Mutating a nanobody against a molybdopterin synthase sulfur carrier subunit

The target is the molybdopterin synthase sulfur carrier subunit from Thermodesulfobacteriota.

Target sequence: MEKREGNIKFKLFGTLRLNYRPSEGEIFIAEPITLAQLLKELAKKYAGIQEKLLEEEKLRPGVVILVNGKNVLHLQGLNTEIEPGDTVVIFPPGAGG

Starting nanobody, numbered sequentially along its chain: QVQLQESGGGLVQAGGSLRLSCAASGNISGIGYMGWYRQAPGKEREFVAGIYGDETDYADSVKGRFTISRDNAKNTVYLQMNSLKPEDTAVYYCAAIDTRINYDYWGQGTQVTVSS

A model of the two together, with the target as the first chain:
Amino acid sequence: MEKREGNIKFKLFGTLRLNYRPSEGEIFIAEPITLAQLLKELAKKYAGIQEKLLEEEKLRPGVVILVNGKNVLHLQGLNTEIEPGDTVVIFPPGAGG
Amino acid sequence: QVQLQESGGGLVQAGGSLRLSCAASGNISGIGYMGWYRQAPGKEREFVAGIYGDETDYADSVKGRFTISRDNAKNTVYLQMNSLKPEDTAVYYCAAIDTRINYDYWGQGTQVTVSS
Repeated sequence: MEKREGNIKFKLFGTLRLNYRPSEGEIFIAEPITLAQLLKELAKKYAGIQEKLLEEEKLRPGVVILVNGKNVLHLQGLNTEIEPGDTVVIFPPGAGG
Repeated sequence: QVQLQESGGGLVQAGGSLRLSCAASGNISGIGYMGWYRQAPGKEREFVAGIYGDETDYADSVKGRFTISRDNAKNTVYLQMNSLKPEDTAVYYCAAIDTRINYDYWGQGTQVTVSS
């Protein structure tokens, strides 16, 4: 049986590490959530992070988000379900991002 | 188009080492991320290690044993695998992401077999 609650690990890379500290950690979830919901939770800790990653509710060009190493564009994008124990890695757009 | 070619797989005894290589060719100017994935028989493909610029990340199961590195002059990414275990047996795939257009490329895979 899949666990309904637990921690998600996250890691922020690139220029996000300059703006946001600590640049990795865990977020407790009471049940599986979408990537979009996870980004909202991160925004509570890291002001402005959604603006760095999203434009008009879509991932900005050059942003790469991996869930357990898999690119979310080959999953369900922002609707990708994230479960307890998952690791989410976020790369911002390249230079100037 | 981007082509990825893995090499360096083979048969090795537990405790041994292998070094995998992944050479990228074609229109590679937009490639910002490269990584290694593996798939054991009957299992889903799983993340092993990734590199973006000078930053690296590893699956918990390989931390301390595997090292990913990149040679930008050769457009090649390496996976140094030390202290190999039978559970590391899998086909290892190289992947690259063109981060300008967020498009993934995959190699054909190379077999790593670790005997006990």

All structures and binding effects here are computed predictions, not experimental measurements.

What does Y33Q/Y52H do to the starting nanobody, our template? Its Tyr33, in CDR1, packs against the target's Leu66 and Phe91. Its Tyr52, in CDR2, also meets Phe91 and hydrogen-bonds to the target's Pro92 backbone.

Result: The pair is predicted to impair binding, so the template stays. No reliable bound arrangement emerges. Smaller, more polar residues may cover this hydrophobic patch poorly, though their effects cannot be separated.

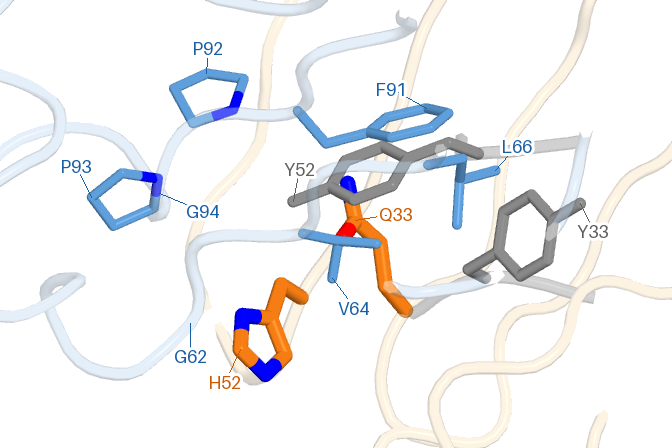
Y33Q/Y52H near the target's Leu66, Phe91 and Pro92, with old side chains gray, new ones orange and target residues blue. The close-ups each come from a single predicted structure, whose polar contacts are dashed; some don't hold up in repeat predictions, and the text doesn't count them.

How does Y52M/N102V fare? Besides replacing Tyr52, it changes Asn102 in CDR3, which hydrogen-bonds to the target's Val63 backbone and Asn71 and rests against Leu73.

Result: Binding is predicted to suffer, and the nanobody's placement becomes uncertain. Neither new side chain can make the original hydrogen bonds, but either mutation could be responsible.

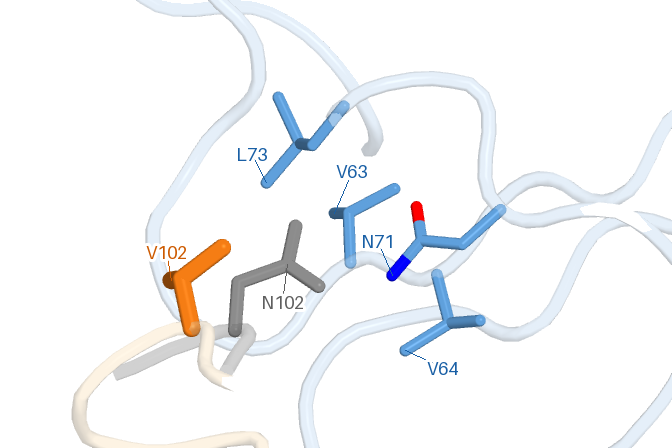
N102V laid onto the template's pose, beside the target's Val63, Asn71 and Leu73.

What about Y33I/E55F? Tyr33 covers the target's Leu66 and Phe91, while Glu55 in CDR2 touches its Phe13, hydrogen-bonds to the Gly14 backbone and forms a salt bridge with Arg17.

Result: This design is predicted to impair binding and lacks a dependable pose. Phenylalanine cannot keep the salt bridge, although the loss of Tyr33 may matter as well.

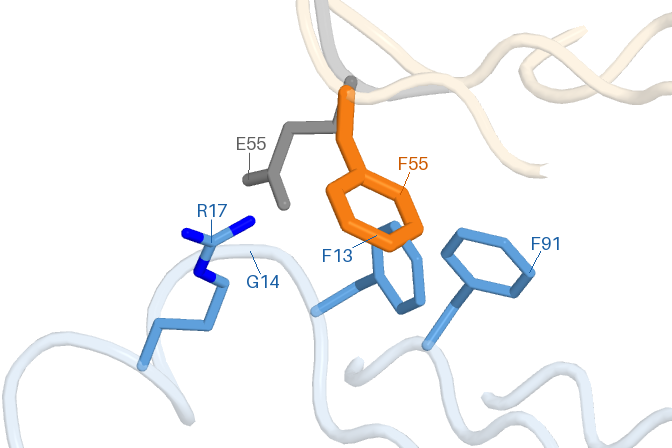
E55F overlaid on the template's pose near the target's Phe13, Gly14 and Arg17.

What happens with Y52R alone, which puts a positive charge where tyrosine meets the target's Phe91 and Pro92?

Result: Arginine is predicted to impair binding, with no convincing complex. A flexible, charged side chain probably suits this nonpolar surface poorly.

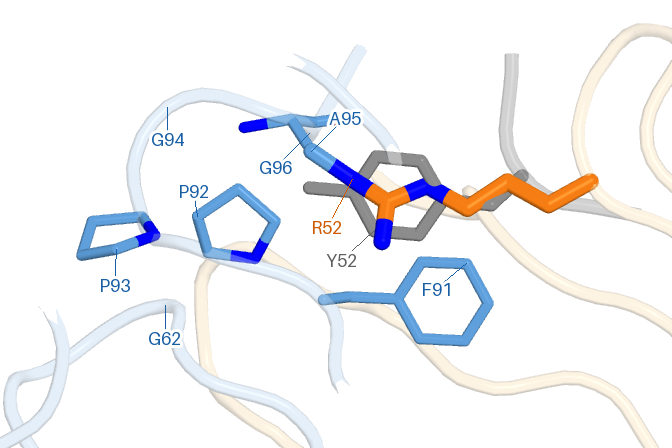
Y52R beside the target's Phe91, Pro92 and Gly94.

How does D104T affect CDR3? Asp104 hydrogen-bonds to the target's Asn71 and His74 and lies against that histidine.

Result: The prediction is impaired binding and an unsettled pose. Threonine is uncharged and branches near the backbone, so it may fail to replace the carboxylate's hydrogen bonds.

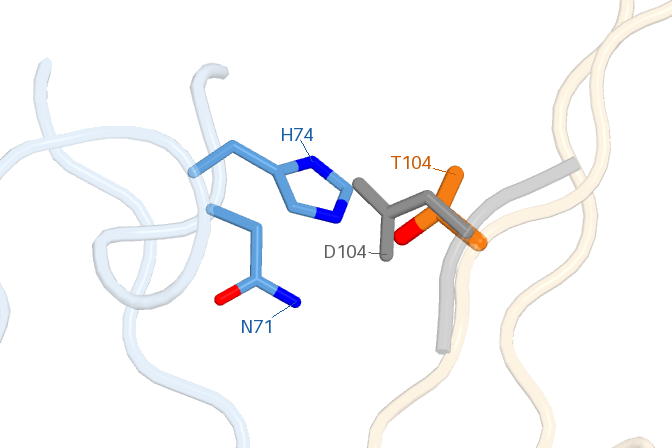
D104T with the target's Asn71 and His74.

What does Y33I do by itself, exchanging the ring against the target's Leu66 and Phe91 for a branched hydrocarbon?

Result: It too is predicted to impair binding, leaving the docking in doubt. Hydrophobicity alone seems insufficient, perhaps because isoleucine lacks tyrosine's reach and flat face.

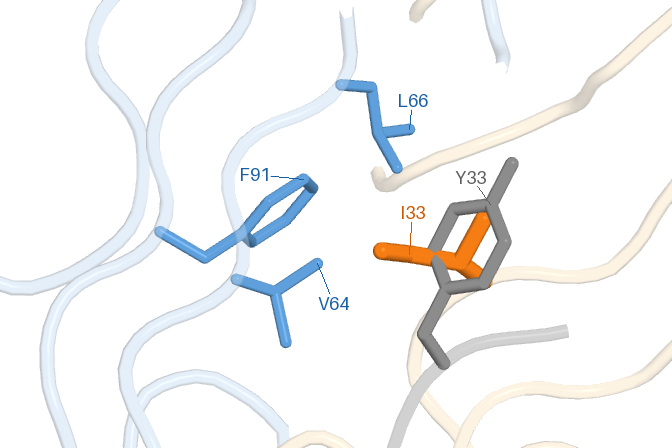
Y33I near the target's Val64, Leu66 and Phe91.

Does G30S matter? Gly30 sits in CDR1 and makes no consistent contact with the target.

Result: Predicted binding is essentially unchanged, and the mutation is not kept. Ser30 also stays clear of the target. Elsewhere, Tyr52 gains a hydrogen bond to the target's Ala95 backbone and Glu55 packs against its Arg17, without evident benefit.

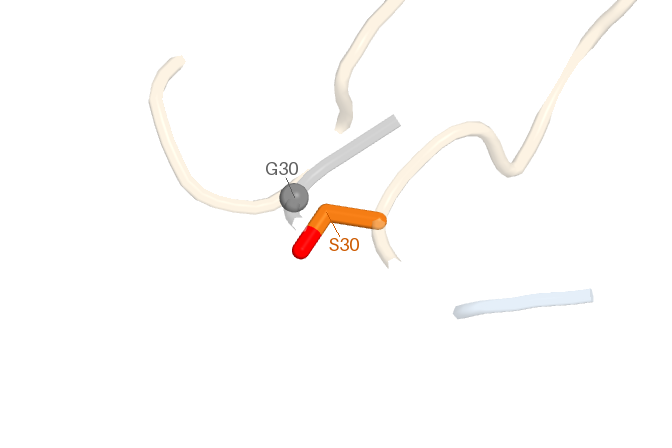
G30S, with no target residue near enough to draw.

And T56V, in CDR2, where threonine only grazes the target's Phe13?

Result: The design is predicted to bind about as well as the template, which stays. Valine is similar in size and likewise just brushes Phe13, suggesting the hydroxyl contributes little. Glu55 again gains packing against the target's Arg17.

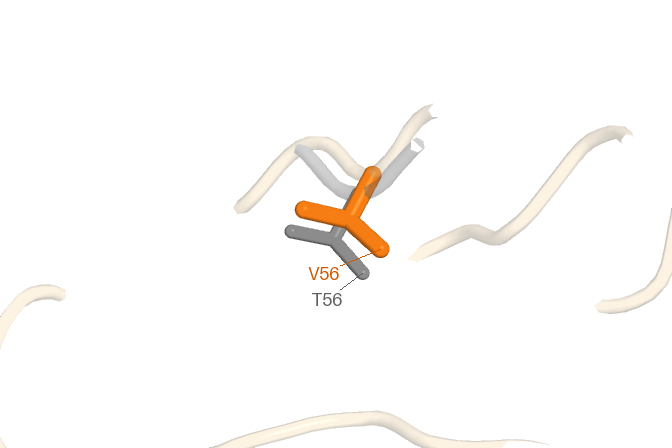
T56V, with no target residue within drawing range.

What follows from Y58N/D104T? Tyr58 in CDR2 makes marginal contact with the target's Lys11, and Asp104 bonds to its Asn71 and His74.

Result: Together they are predicted to impair binding, and no trustworthy pose is found. D104T does this alone, so we learn little about Asn58.

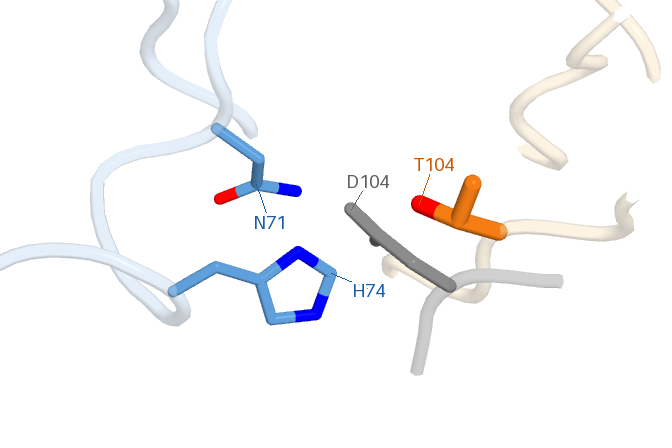
The D104T mutation of this pair, next to the target's Asn71 and His74.

What if Y58R replaces that tyrosine at the fringe of the target's Lys11?

Result: No appreciable change in binding is predicted, and Tyr58 is retained. Arginine hardly reaches Lys11 either, which may explain why the like charge is tolerated.

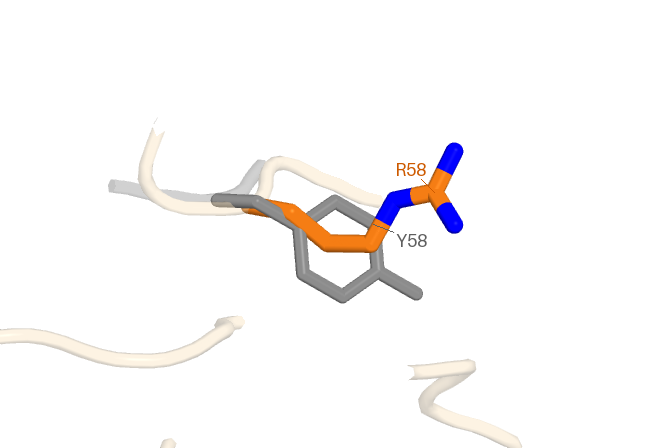
Y58R, with no target residue close enough to show.

How does Y52L compare, given tyrosine's packing on the target's Phe91 and its bond to the Pro92 backbone?

Result: Predicted binding holds about level, so the template is unchanged. Leucine keeps the Phe91 contact but loses the hydrogen bond. Considered alongside arginine, this suggests that nonpolar packing matters more here than that bond.

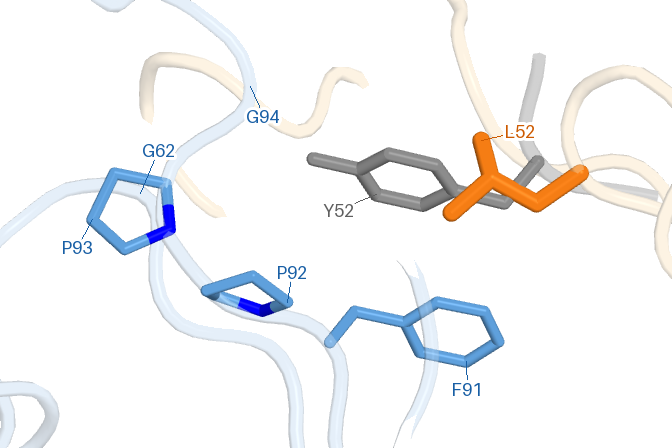
Y52L beside the target's Phe91 and Pro92.

What does Y33K bring to the spot where tyrosine covers the target's Leu66 and Phe91?

Result: Lysine is predicted to impair binding, and the complex is poorly defined. Like isoleucine it lacks a ring, and it also brings charge to a greasy patch.

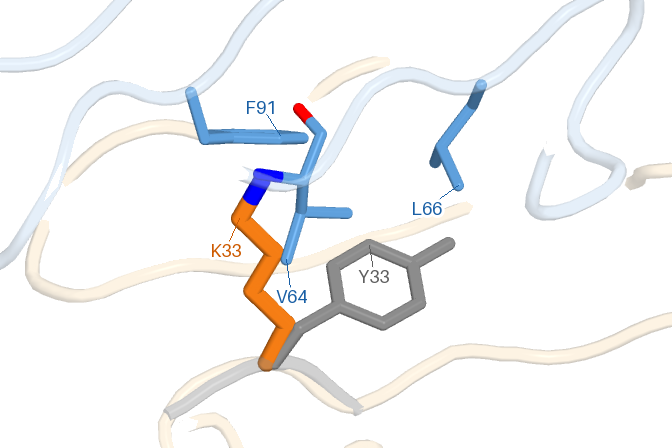
Y33K superimposed on the template's pose, near the target's Val64, Leu66 and Phe91.

What about Y33K/E55Y, which also replaces the glutamate contacting the target's Phe13, Gly14 and Arg17?

Result: Impaired binding is predicted, again without a credible pose. Tyr55 does not rescue Lys33, and its own effect remains unknown.

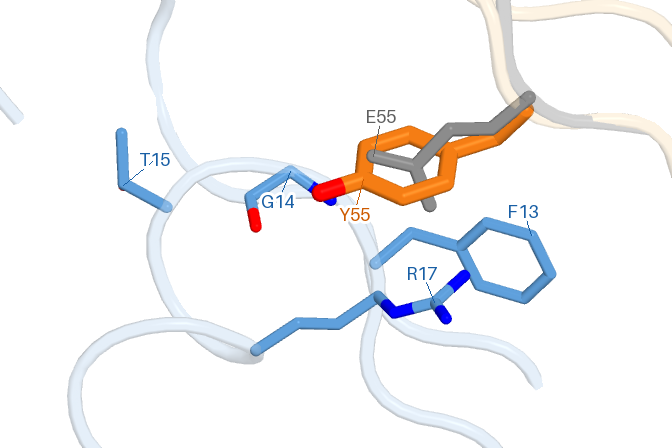
E55Y placed on the template's pose, by the target's Phe13, Gly14 and Arg17.

What happens when D104N swaps an amide for the carboxylate that bonds to the target's Asn71 and His74?

Result: Even this small change is predicted to impair binding, with the placement unresolved. Asparagine keeps roughly the same shape, so together with threonine it points to a need for negative charge or two accepting oxygens.

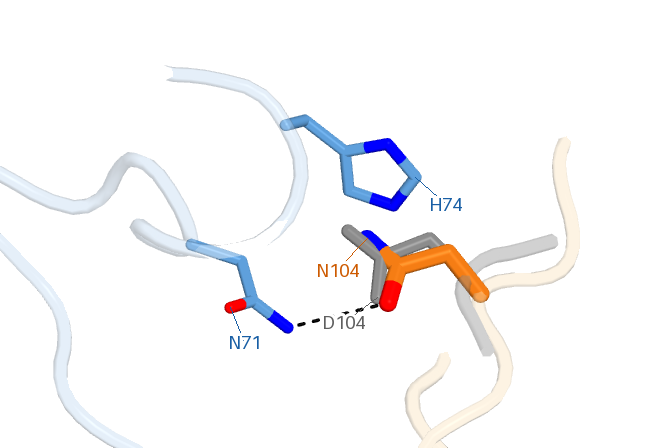
D104N facing the target's Asn71 and His74.

Does N102E/D104T make a difference? It shifts the acid along CDR3, replacing Asn102, which contacts the target's Val63, Asn71 and Leu73, and Asp104, which contacts its Asn71 and His74.

Result: The combination is predicted to impair binding and gives no firm pose. Glu102 apparently cannot make up for D104T, and its separate effect is untested.

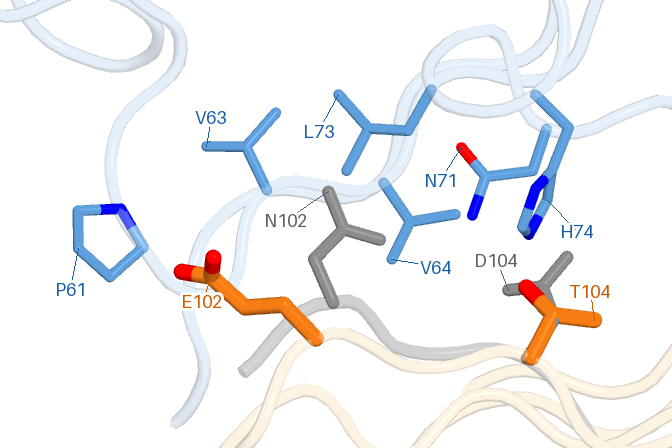
N102E/D104T mapped onto the template's pose, near the target's Val63, Asn71, Leu73 and His74.

What does T99H do in CDR3? Thr99 packs against the target's Val64 and shares a backbone-to-backbone hydrogen bond with its Gly62.

Result: Histidine is predicted to improve binding greatly, and this design becomes the template. His99 loses the Gly62 bond but keeps Val64 and reaches Phe91. Its larger, flat ring probably covers the hydrophobic patch more fully.

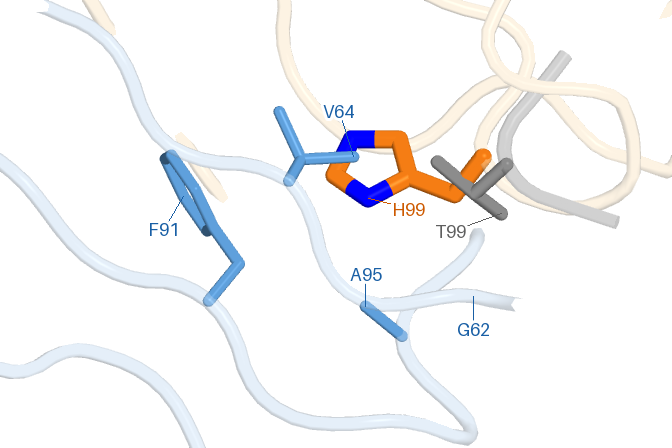
T99H with the target's Gly62, Val64 and Phe91.

How does I28T/D57Y fare on this template? Ile28 in CDR1 has no lasting target contact, while Asp57 in CDR2 lies against the target's Lys11 and forms a salt bridge with it.

Result: The pair is predicted to improve binding by a wide margin, and both mutations are kept. Tyr57 gives up the salt bridge and packs against the target's Phe13 and Val89, while Thr28 makes no steady contact. The nanobody's Lys63 now sits near the target's Lys9, a potentially repulsive pairing. Added hydrophobic burial by Tyr57 is the likeliest explanation for the gain, but neither mutation is tested alone.

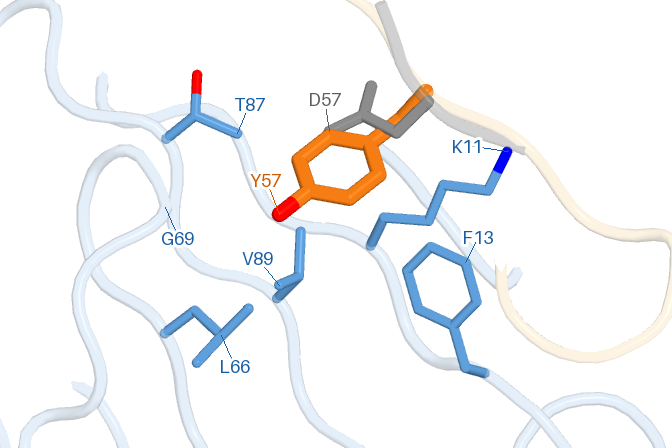
D57Y among the target's Lys11, Phe13 and Val89.

The best design overall carries I28T/D57Y/T99H. It is predicted to bind far better than the starting nanobody, with a confidently modelled interface.

Final sequence: QVQLQESGGGLVQAGGSLRLSCAASGNTSGIGYMGWYRQAPGKEREFVAGIYGDETYYADSVKGRFTISRDNAKNTVYLQMNSLKPEDTAVYYCAAIDHRINYDYWGQGTQVTVSS

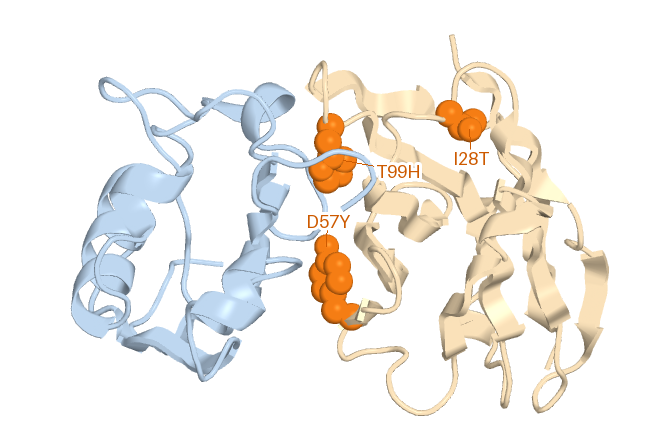
The final complex, with the target pale blue, the nanobody pale orange and the mutated side chains as orange spheres.

What does this target want from a binder? The predictions favor broad coverage of its hydrophobic surface at Phe13, Val64, Leu66, Val89 and Phe91. On the nanobody, that means rings at Tyr33 and His99, probably also at Tyr57, and a bulky, largely nonpolar residue at position 52, where leucine can stand in for tyrosine.

Around that core, the predictions favor keeping Asp104, which bonds to the target's Asn71. The nanobody's Asn102 bonds to the target's Val63 and Asn71, and its Glu55, Glu44 and Asp60 pair with the target's Arg17, Lys70 and Lys9, respectively, though none of these four is mutated alone. Framework residues Tyr37 and Phe47, also untested, rest on the target's loop around Gly69.

The predictions argue against losing the ring at nanobody position 33, putting a positive charge at 33 or 52, or neutralizing Asp104. The single mutations tried at peripheral positions 30, 56 and 58 offer no predicted gain.